Nanobody swaps against a MazG-type NTP pyrophosphohydrolase, one variant at a time

The target is the putative catalytic core domain of a MazG-family NTP pyrophosphohydrolase from Gammaproteobacteria, possibly one domain of a longer protein. Enzymes of this family hydrolyse nucleoside triphosphates, releasing pyrophosphate.

Target sequence: MKFSDLEKSALQLNELYEQLEIKRYGRIWTTGELALGFVGDVGDLAKLIQANAGIRDIDDCKAKLGHELSDCLWSIIVLANKCGIDLEAEFVRNTRELAEYVSGEIGT

The binder is a nanobody of 118 residues, numbered straight along the chain rather than by an antibody scheme.

Starting nanobody: EVQLVESGGGLVQPGGSLRLSCAASGYTDGFSAMGWYRQAPGKGREFVAAIFRSGSLLYADSVKGRFTISRDNSKNTVYLQMNSLRAEDTAVYYCAAYVNYLGEDEYWGQGTQVTVSS

This is the structural model for those sequences.
């Protein structure tokens, strides 16, 4: 399965959310509102990481952690699309550049 | 910069038809959605119809079966075919576009008047 297949699935789901937003609120939510929702998702993820390590008590933690990681990925994919960013290309370029930098710091 | 220009409004008798056009300029990556809203005197702006990037369509219940939204991607233009017009369809019709763009997420046209009167 290619990353582009995940992007397609995320964007198809986002379009359903946009239809629901129009139906419920009369408009599509802004990129900024989506970003605020993502901040909330990151907070929930942090709490679930703590629960998975035994620091917090959250029921059904492992299933919720998997769900929350998936939501964070969805948000990043949709945000990249809304900002006109080719996420796969940026990820490949950035990880290559960081790997080169880190390798230089190690001395290889 | 994105600009939306509506046209095709006018005066029509009940049961008549009009076709609205909305030409978009200043953005070539396509819109996540384009559509129409309307505002009658003394009322808030209400959703009418939208067409999404995938080609999916959404209509307000009040216009289903009477209005048809379509687009011509080669001209970056969205159309609203309005049939079986009723007095309650009288409003200023606004084109809206939802873009993939950092900053402004939505753009609006200036509006075109549709009047349905005997």
């Amino acid at each position: 399965m290619k990353f582009s297949d995940l992007e397609k699935s995320a964007l198809q789901l986002n379009e359903l959310y946009e239809q629901l937003e129009i139906k419920r609120y009369g408009r599509i939510w802004t990129t900024g509102e989506l970003a605020l929702g993502f901040v909330g998702d990151v907070g929930d993820l942090a709490k679930l990481i703590q629960a998975n390590a035994g620091i917090r008590d959250i029921d059904d933690c492992k299933a919720k952690l998997g769900h929350e990681l998936s939501d964070c990925l969805w948000s990043i994919i949709v945000l990249a699309n809304k900002c006109g960013i080719d996420l796969e290309a940026e990820f490949v370029r950035n990880t290559r550049e960081l790997a080169e930098y880190v390798s230089g710091e190690i001395g290889t | 910069e994105v600009q939306l220009v509506e046209s095709g409004g006018g005066l029509v008798q009940p049961g008549g038809s009009l076709r609205l056009s909305c030409a978009a300029s200043g953005y070539t990556d396509g819109f996540s959605a384009m559509g129409w809203y309307r505002q009658a005197p003394g009322k808030g702006r209400e959703f009418v119809a939208a067409i999404f990037r995938s080609g999916s369509l959404l209509y307000a219940d009040s216009v289903k079966g009477r209005f048809t939204i379509s687009r011509d991607n080669s001209k970056n233009t969205v159309y609203l075919q309005m049939n079986s017009l009723r007095a309650e369809d009288t409003a200023v019709y606004y084109c809206a576009a939802y873009v993939n763009y950092l900053g402004e997420d939505e753009y609006w046209g200036q509006g075109t008047q549709v009047t349905v009167s005997s």

The site combines helix residues (Glu15, Glu18, Gln19, Ile22, Lys23, Thr31, Gly32, Asn81, Lys82, Cys83) with loop residues (Gly26, Arg27, Ile28, Thr30, Gly84). It is a mixed surface: greasy at Ile22 and Ile28, acidic at Glu15 and Glu18, basic at Lys23, Arg27 and Lys82. In the starting model, binder framework residues Tyr37 and Phe47 met target Gly26 and Ile22, CDR2 lay along the Glu15 to Ile22 helix, and CDR3 reached Ile28, Thr30, Thr31, Asn81 and Lys82.

No binding was measured; every structure and every effect below came out of a structure prediction model.

1. The first variant combined A33I in CDR1, S56T in CDR2 and Y101G in CDR3. Ala33 had only grazed target Ile28, Ser56 hydrogen-bonded to Glu15, and Tyr101 paired with Lys82 backbone to backbone. Predicted affinity rose, so all three swaps were carried forward. Ile33 now lay against Glu18 and Ile28, while Thr56 and Gly101 kept only loose contacts and the Ser54 backbone bond to Glu15 disappeared. The larger greasy side chain at 33 may have outweighed those losses, but the three effects can't be separated.

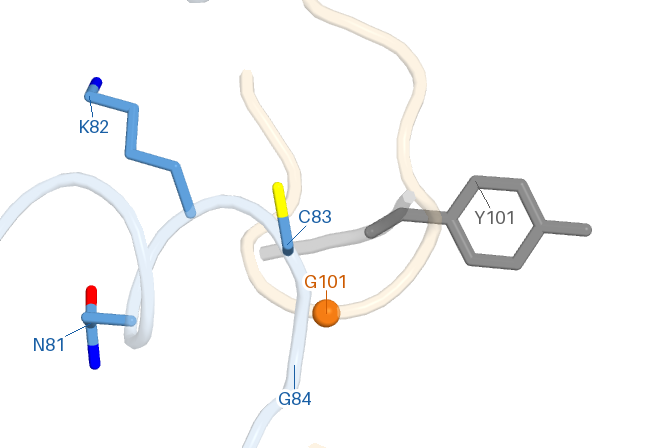
Y101G in close-up, with the old side chain gray, the new one orange and target residues Asn81, Lys82, Cys83 and Gly84 blue; the old binder is laid onto the new pose. In every panel, a dashed line is a polar contact in that particular model; the text goes by what most predictions agree on, which may be fewer bonds.

2. Next came L58I in CDR2 with G101F in CDR3. Leu58 rested against target Gln19, Ile22 and Lys23; Gly101 sat loosely near Lys82, Cys83 and Gly84. The pair underperformed the best design so far in silico and was dropped. Ile58 no longer reached Lys23, though Phe101 regained the backbone pairing with Lys82. The different shape of isoleucine may fit less well here, but the Phe101 swap could equally be to blame.

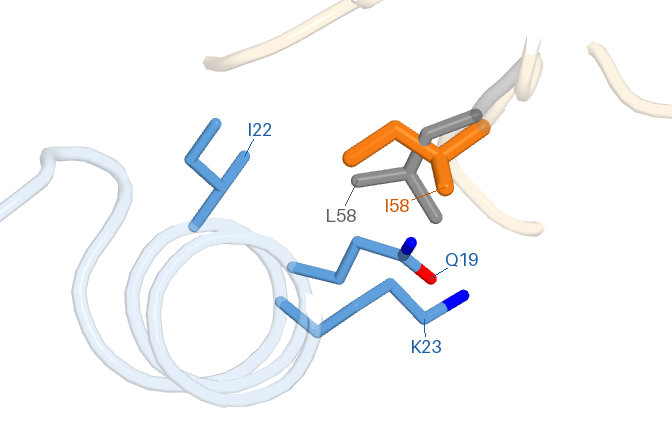
L58I beside target residues Gln19, Ile22 and Lys23.

3. This variant paired F52I in CDR2 with G103M in CDR3. Phe52 covered target Glu15, Glu18 and Gln19, whereas Gly103 had no steady contact. The modelled interaction became far weaker, and the best design so far stood. The model no longer settled on a reliable arrangement, so new contacts can't be read. Losing the broad aromatic ring at 52 is a plausible cause, though the bulky Met103 wasn't tested separately.

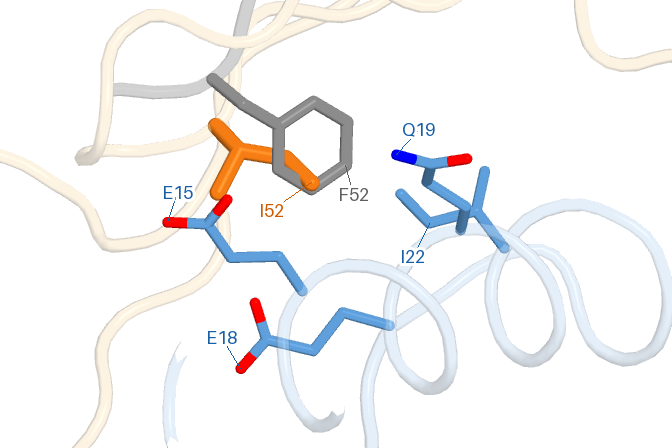
F52I, with target residues Glu15, Glu18, Gln19 and Ile22 drawn.

4. F31I was made alone, in CDR1, at a position where Phe31 had no steady contact with the target. The swap was expected to enhance affinity, and it was kept. Ile31 did not touch the target either, and neighboring Ile33 even lost its contact with Glu18. The contacts therefore don't explain the gain.

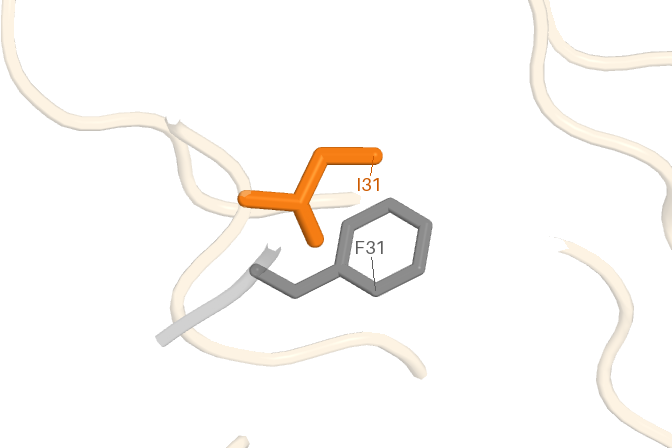
F31I in CDR1, where no target residue is close enough to be drawn.

5. I33V, another single swap in CDR1, trimmed the side chain resting against target Ile28. Predicted affinity fell, so Ile33 stayed. Val33 still met Ile28, but it is one carbon smaller, which probably left less greasy surface buried.

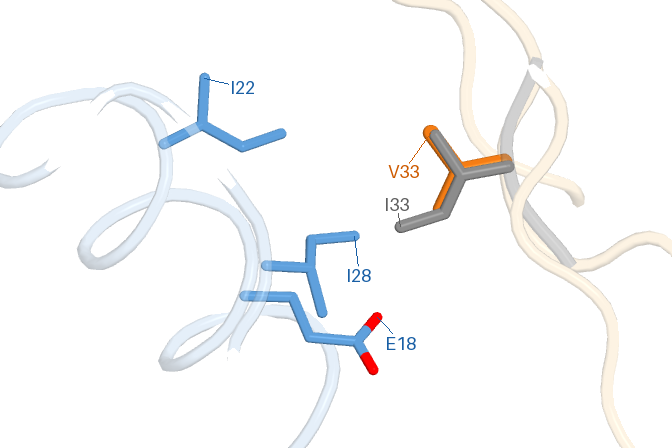
I33V, shown with target residues Glu18, Ile22 and Ile28.

6. Three swaps came together here: L58F and Y59D in CDR2, and N100D in CDR3. Leu58 touched target Gln19, Ile22 and Lys23, Tyr59 bonded to Lys23 through its backbone, and Asn100 lay against Lys82. The variant was predicted to bind less well than the best design so far and was set aside. Phe58 kept Gln19 and Ile22 only, Asp59 had no steady contact, and the salt bridge from binder Asp61 to Lys23 was gone; Asp100 still met Lys82. The shared loss of grip on Lys23 is the likeliest reason, but no one swap can be singled out.

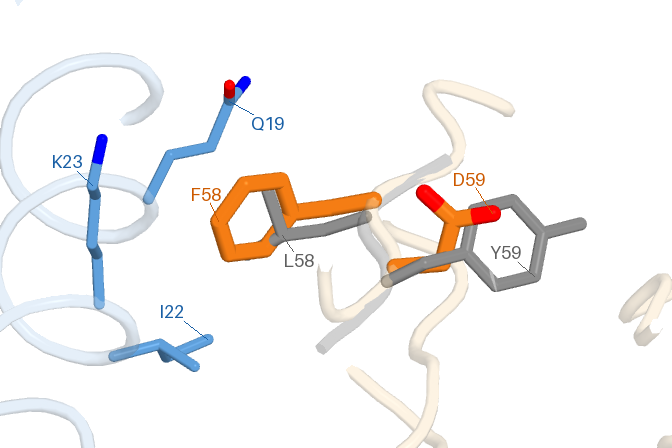
L58F and Y59D near target residues Gln19, Ile22 and Lys23.

7. G30S in CDR1 was combined with D105E in CDR3. Gly30 touched nothing on the target, while the Asp105 side chain lay against Thr30 and hydrogen-bonded to both the backbone and side chain of Thr31. The modelled interaction got stronger, and both swaps were kept. Glu105 held those bonds and added packing against Thr31, Tyr98 gained contact with Arg27, and Ser30 remained clear of the target. Glutamate's extra carbon may simply give it more reach, although G30S was never tried apart from it.

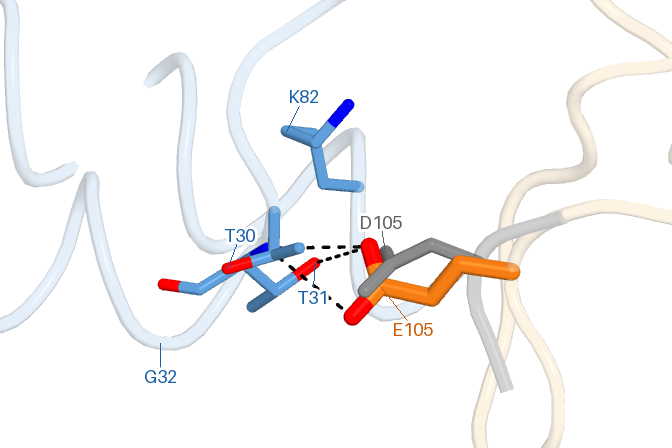
D105E, with target residues Thr30, Thr31, Gly32 and Lys82 drawn.

8. S54R changed a CDR2 residue whose side chain hydrogen-bonded to target Glu15. Predicted affinity was essentially unchanged, and Ser54 was retained. Arg54 gave up the Glu15 bond and lay along Gln12 instead. One contact was probably traded for another of similar worth; despite the opposite charges, no salt bridge to Glu15 appeared.

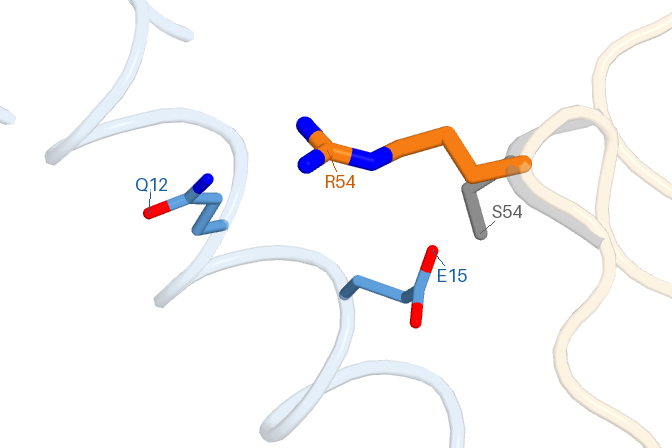
S54R beside target residues Gln12 and Glu15.

9. F52R and S54H in CDR2 were joined by Y98F in CDR3. Phe52 covered Glu15, Glu18 and Gln19, Ser54 bonded to Glu15, and Tyr98 lay over Arg27 and Ile28. In silico, this variant fell far short of the best design so far and was rejected. No trustworthy binding arrangement emerged, so replacement contacts are unknown. Swapping the aromatic Phe52 for a flexible charged chain may have cost the most, but that remains a guess among three changes.

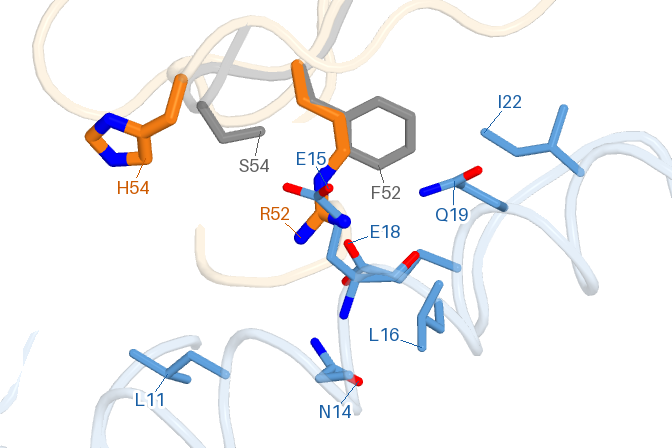
F52R and S54H laid onto the earlier design's pose, with target residues Leu11, Asn14, Glu15, Leu16, Glu18, Gln19 and Ile22.

10. F52K was made with L58I, both in CDR2. Phe52 sat on Glu15, Glu18 and Gln19; Leu58 sat on Gln19, Ile22 and Lys23. The pair was expected to reduce affinity severely, and neither swap was adopted. Again the model gave no dependable placement. Lys52 could in principle attract the two glutamates, yet it lacks the aromatic surface of Phe52, which may matter more here.

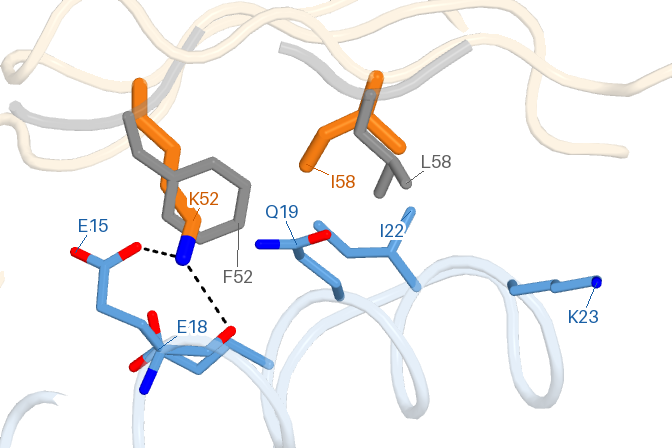
F52K and L58I, with target residues Glu15, Glu18, Gln19, Ile22 and Lys23 drawn.

11. E105Q tested the charge in CDR3 on its own. Glu105 packed against Thr30 and Thr31 and hydrogen-bonded to the backbone and side chain of Thr31. The predicted effect was neutral, and Glu105 was left in place. Gln105 kept the bond to the Thr31 side chain and found a new one to the Lys82 backbone. Since glutamine is similar in size and still polar, hydrogen bonding probably counts for more here than negative charge.

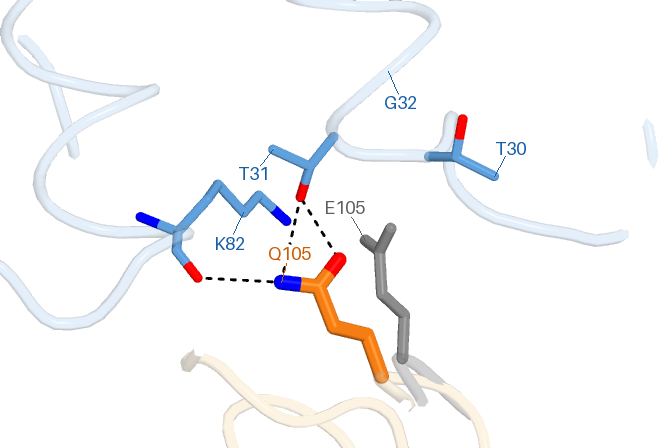
E105Q with target residues Thr30, Thr31, Gly32 and Lys82.

12. Y98Q, also alone and in CDR3, replaced the tyrosine lying over target Arg27 and Ile28. The modelled interaction got weaker, so Tyr98 remained. Gln98 still met Ile28 but lost Arg27. The smaller, non-aromatic side chain likely covers less of this patch.

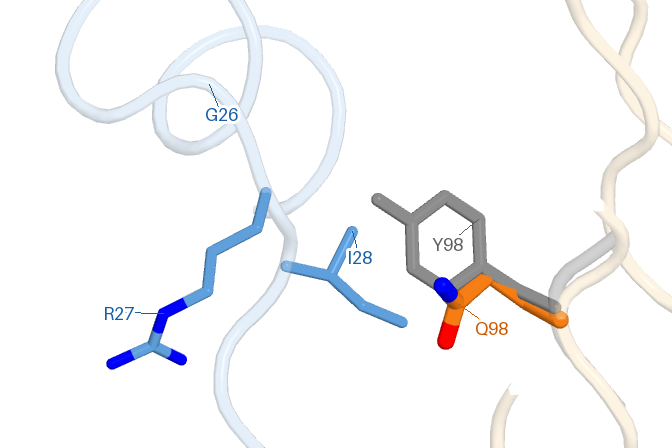
Y98Q, shown with target residues Gly26, Arg27 and Ile28.

13. Y59D returned by itself. Tyr59, in CDR2, reached target Lys23 through a backbone hydrogen bond. This time predicted affinity held level, and the best design so far was not replaced. Asp59 made the same backbone bond, which would explain why the side chain mattered little.

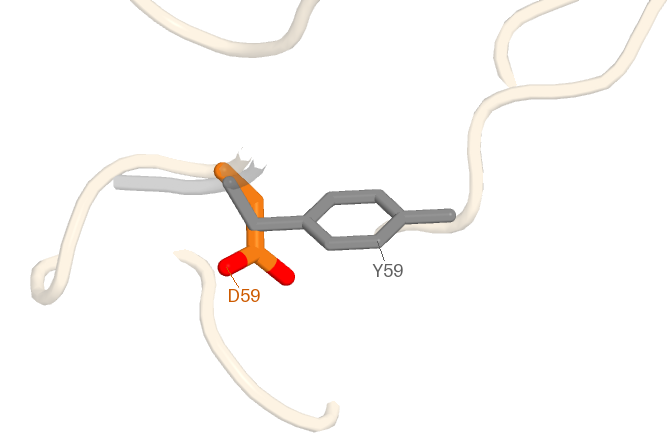
Y59D in CDR2, where no target residue is close enough to be drawn.

14. I33L in CDR1 was paired with N100S in CDR3. Ile33 rested on target Ile28 and Asn100 on Lys82. Predicted affinity dropped sharply, and the variant was discarded. Leu33 and Ser100 kept those same partners, and only Tyr98's contact with Arg27 was lost. That seems too little to account for so large a fall, and the two swaps weren't separated.

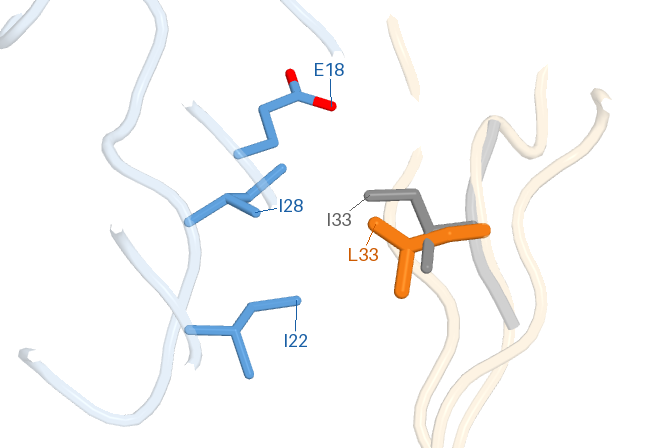
I33L near target residues Glu18, Ile22 and Ile28.

15. Y98F, N100V and G101E changed three CDR3 positions at once. Tyr98 touched Arg27 and Ile28, Asn100 lay against Lys82, and Gly101 now had a backbone-to-backbone bond with Lys82. The triple swap badly underperformed in silico and was not kept. Phe98 lost Arg27, Glu101 lost the backbone pairing, and Val100 still met Lys82. Those two lost contacts probably contributed, in proportions the model doesn't reveal.

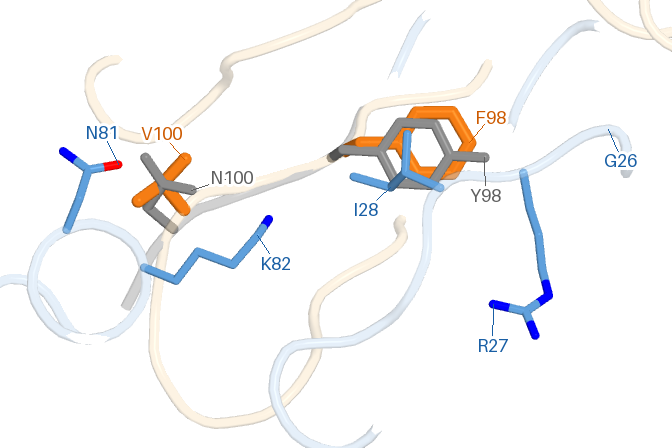
Y98F and N100V, with target residues Gly26, Arg27, Ile28, Asn81 and Lys82 drawn.

16. L58K in CDR2 came with N100H in CDR3. Leu58 covered Gln19, Ile22 and Lys23, and Asn100 met Lys82. The modelled interaction became much weaker, leaving the best design so far unchanged. No reliable arrangement was found. Placing a positive charge where leucine had faced greasy Ile22 and basic Lys23 is a likely problem, though His100 may share the blame.

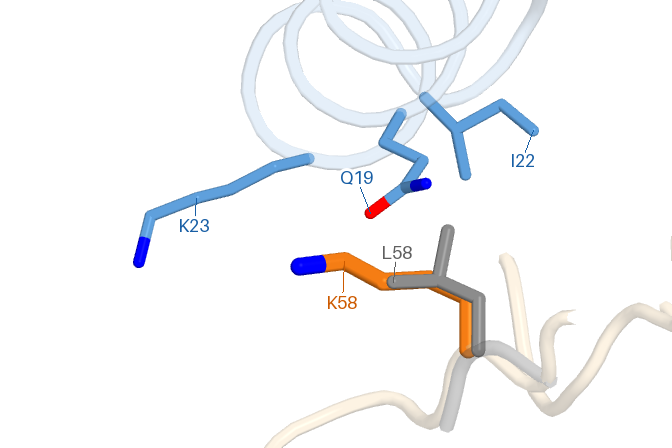
L58K beside target residues Gln19, Ile22 and Lys23.

The overall best was therefore the variant from paragraph 7, carrying G30S, F31I, A33I, S56T, Y101G and D105E. Its predicted affinity was far above that of the starting nanobody.

Final nanobody: EVQLVESGGGLVQPGGSLRLSCAASGYTDSISIMGWYRQAPGKGREFVAAIFRSGTLLYADSVKGRFTISRDNSKNTVYLQMNSLRAEDTAVYYCAAYVNGLGEEEYWGQGTQVTVSS

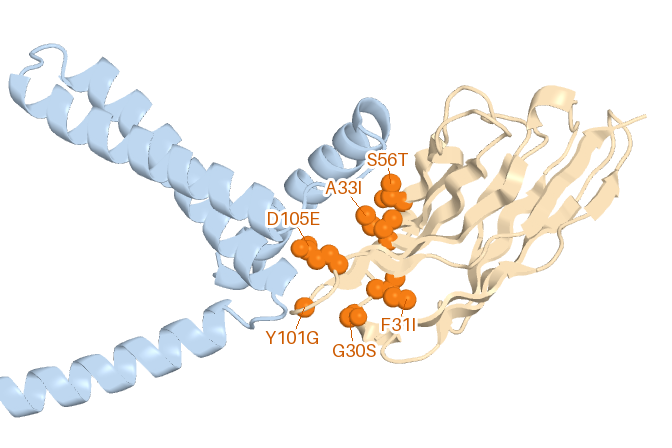
The whole final complex, with the target pale blue, the binder pale orange and the side chains that differ from the start shown as orange spheres.

What does this target want from a binder? Along the Glu15 to Lys23 helix, the predictions favor a broad aromatic at 52 and leucine at 58. Ile, Arg and Lys at 52 all appeared in variants that fell far behind, and Ile, Phe and Lys at 58 all appeared in losing ones, though always alongside other swaps. Against Ile28, they favor isoleucine at 33: valine alone was worse, and leucine failed in company with N100S. Tyrosine suits 98, where it covers Arg27 and Ile28; glutamine alone was worse, and phenylalanine appeared only in failed combinations.

Near Thr30 and Thr31, position 105 wants a polar side chain that can hydrogen-bond, with Glu and Gln predicted about equal. Position 54 tolerated Ser or Arg, and 59 tolerated Tyr or Asp, whose backbone does the work. Gly101 and Asn100 are the safer choices beside Lys82, since every later replacement there sat in a losing variant, but none was isolated. Ile31 helped without any visible contact. The main things to avoid, on these predictions, are charge in place of the greasy residues at 52 and 58, and shrinking the side chains at 33 and 98.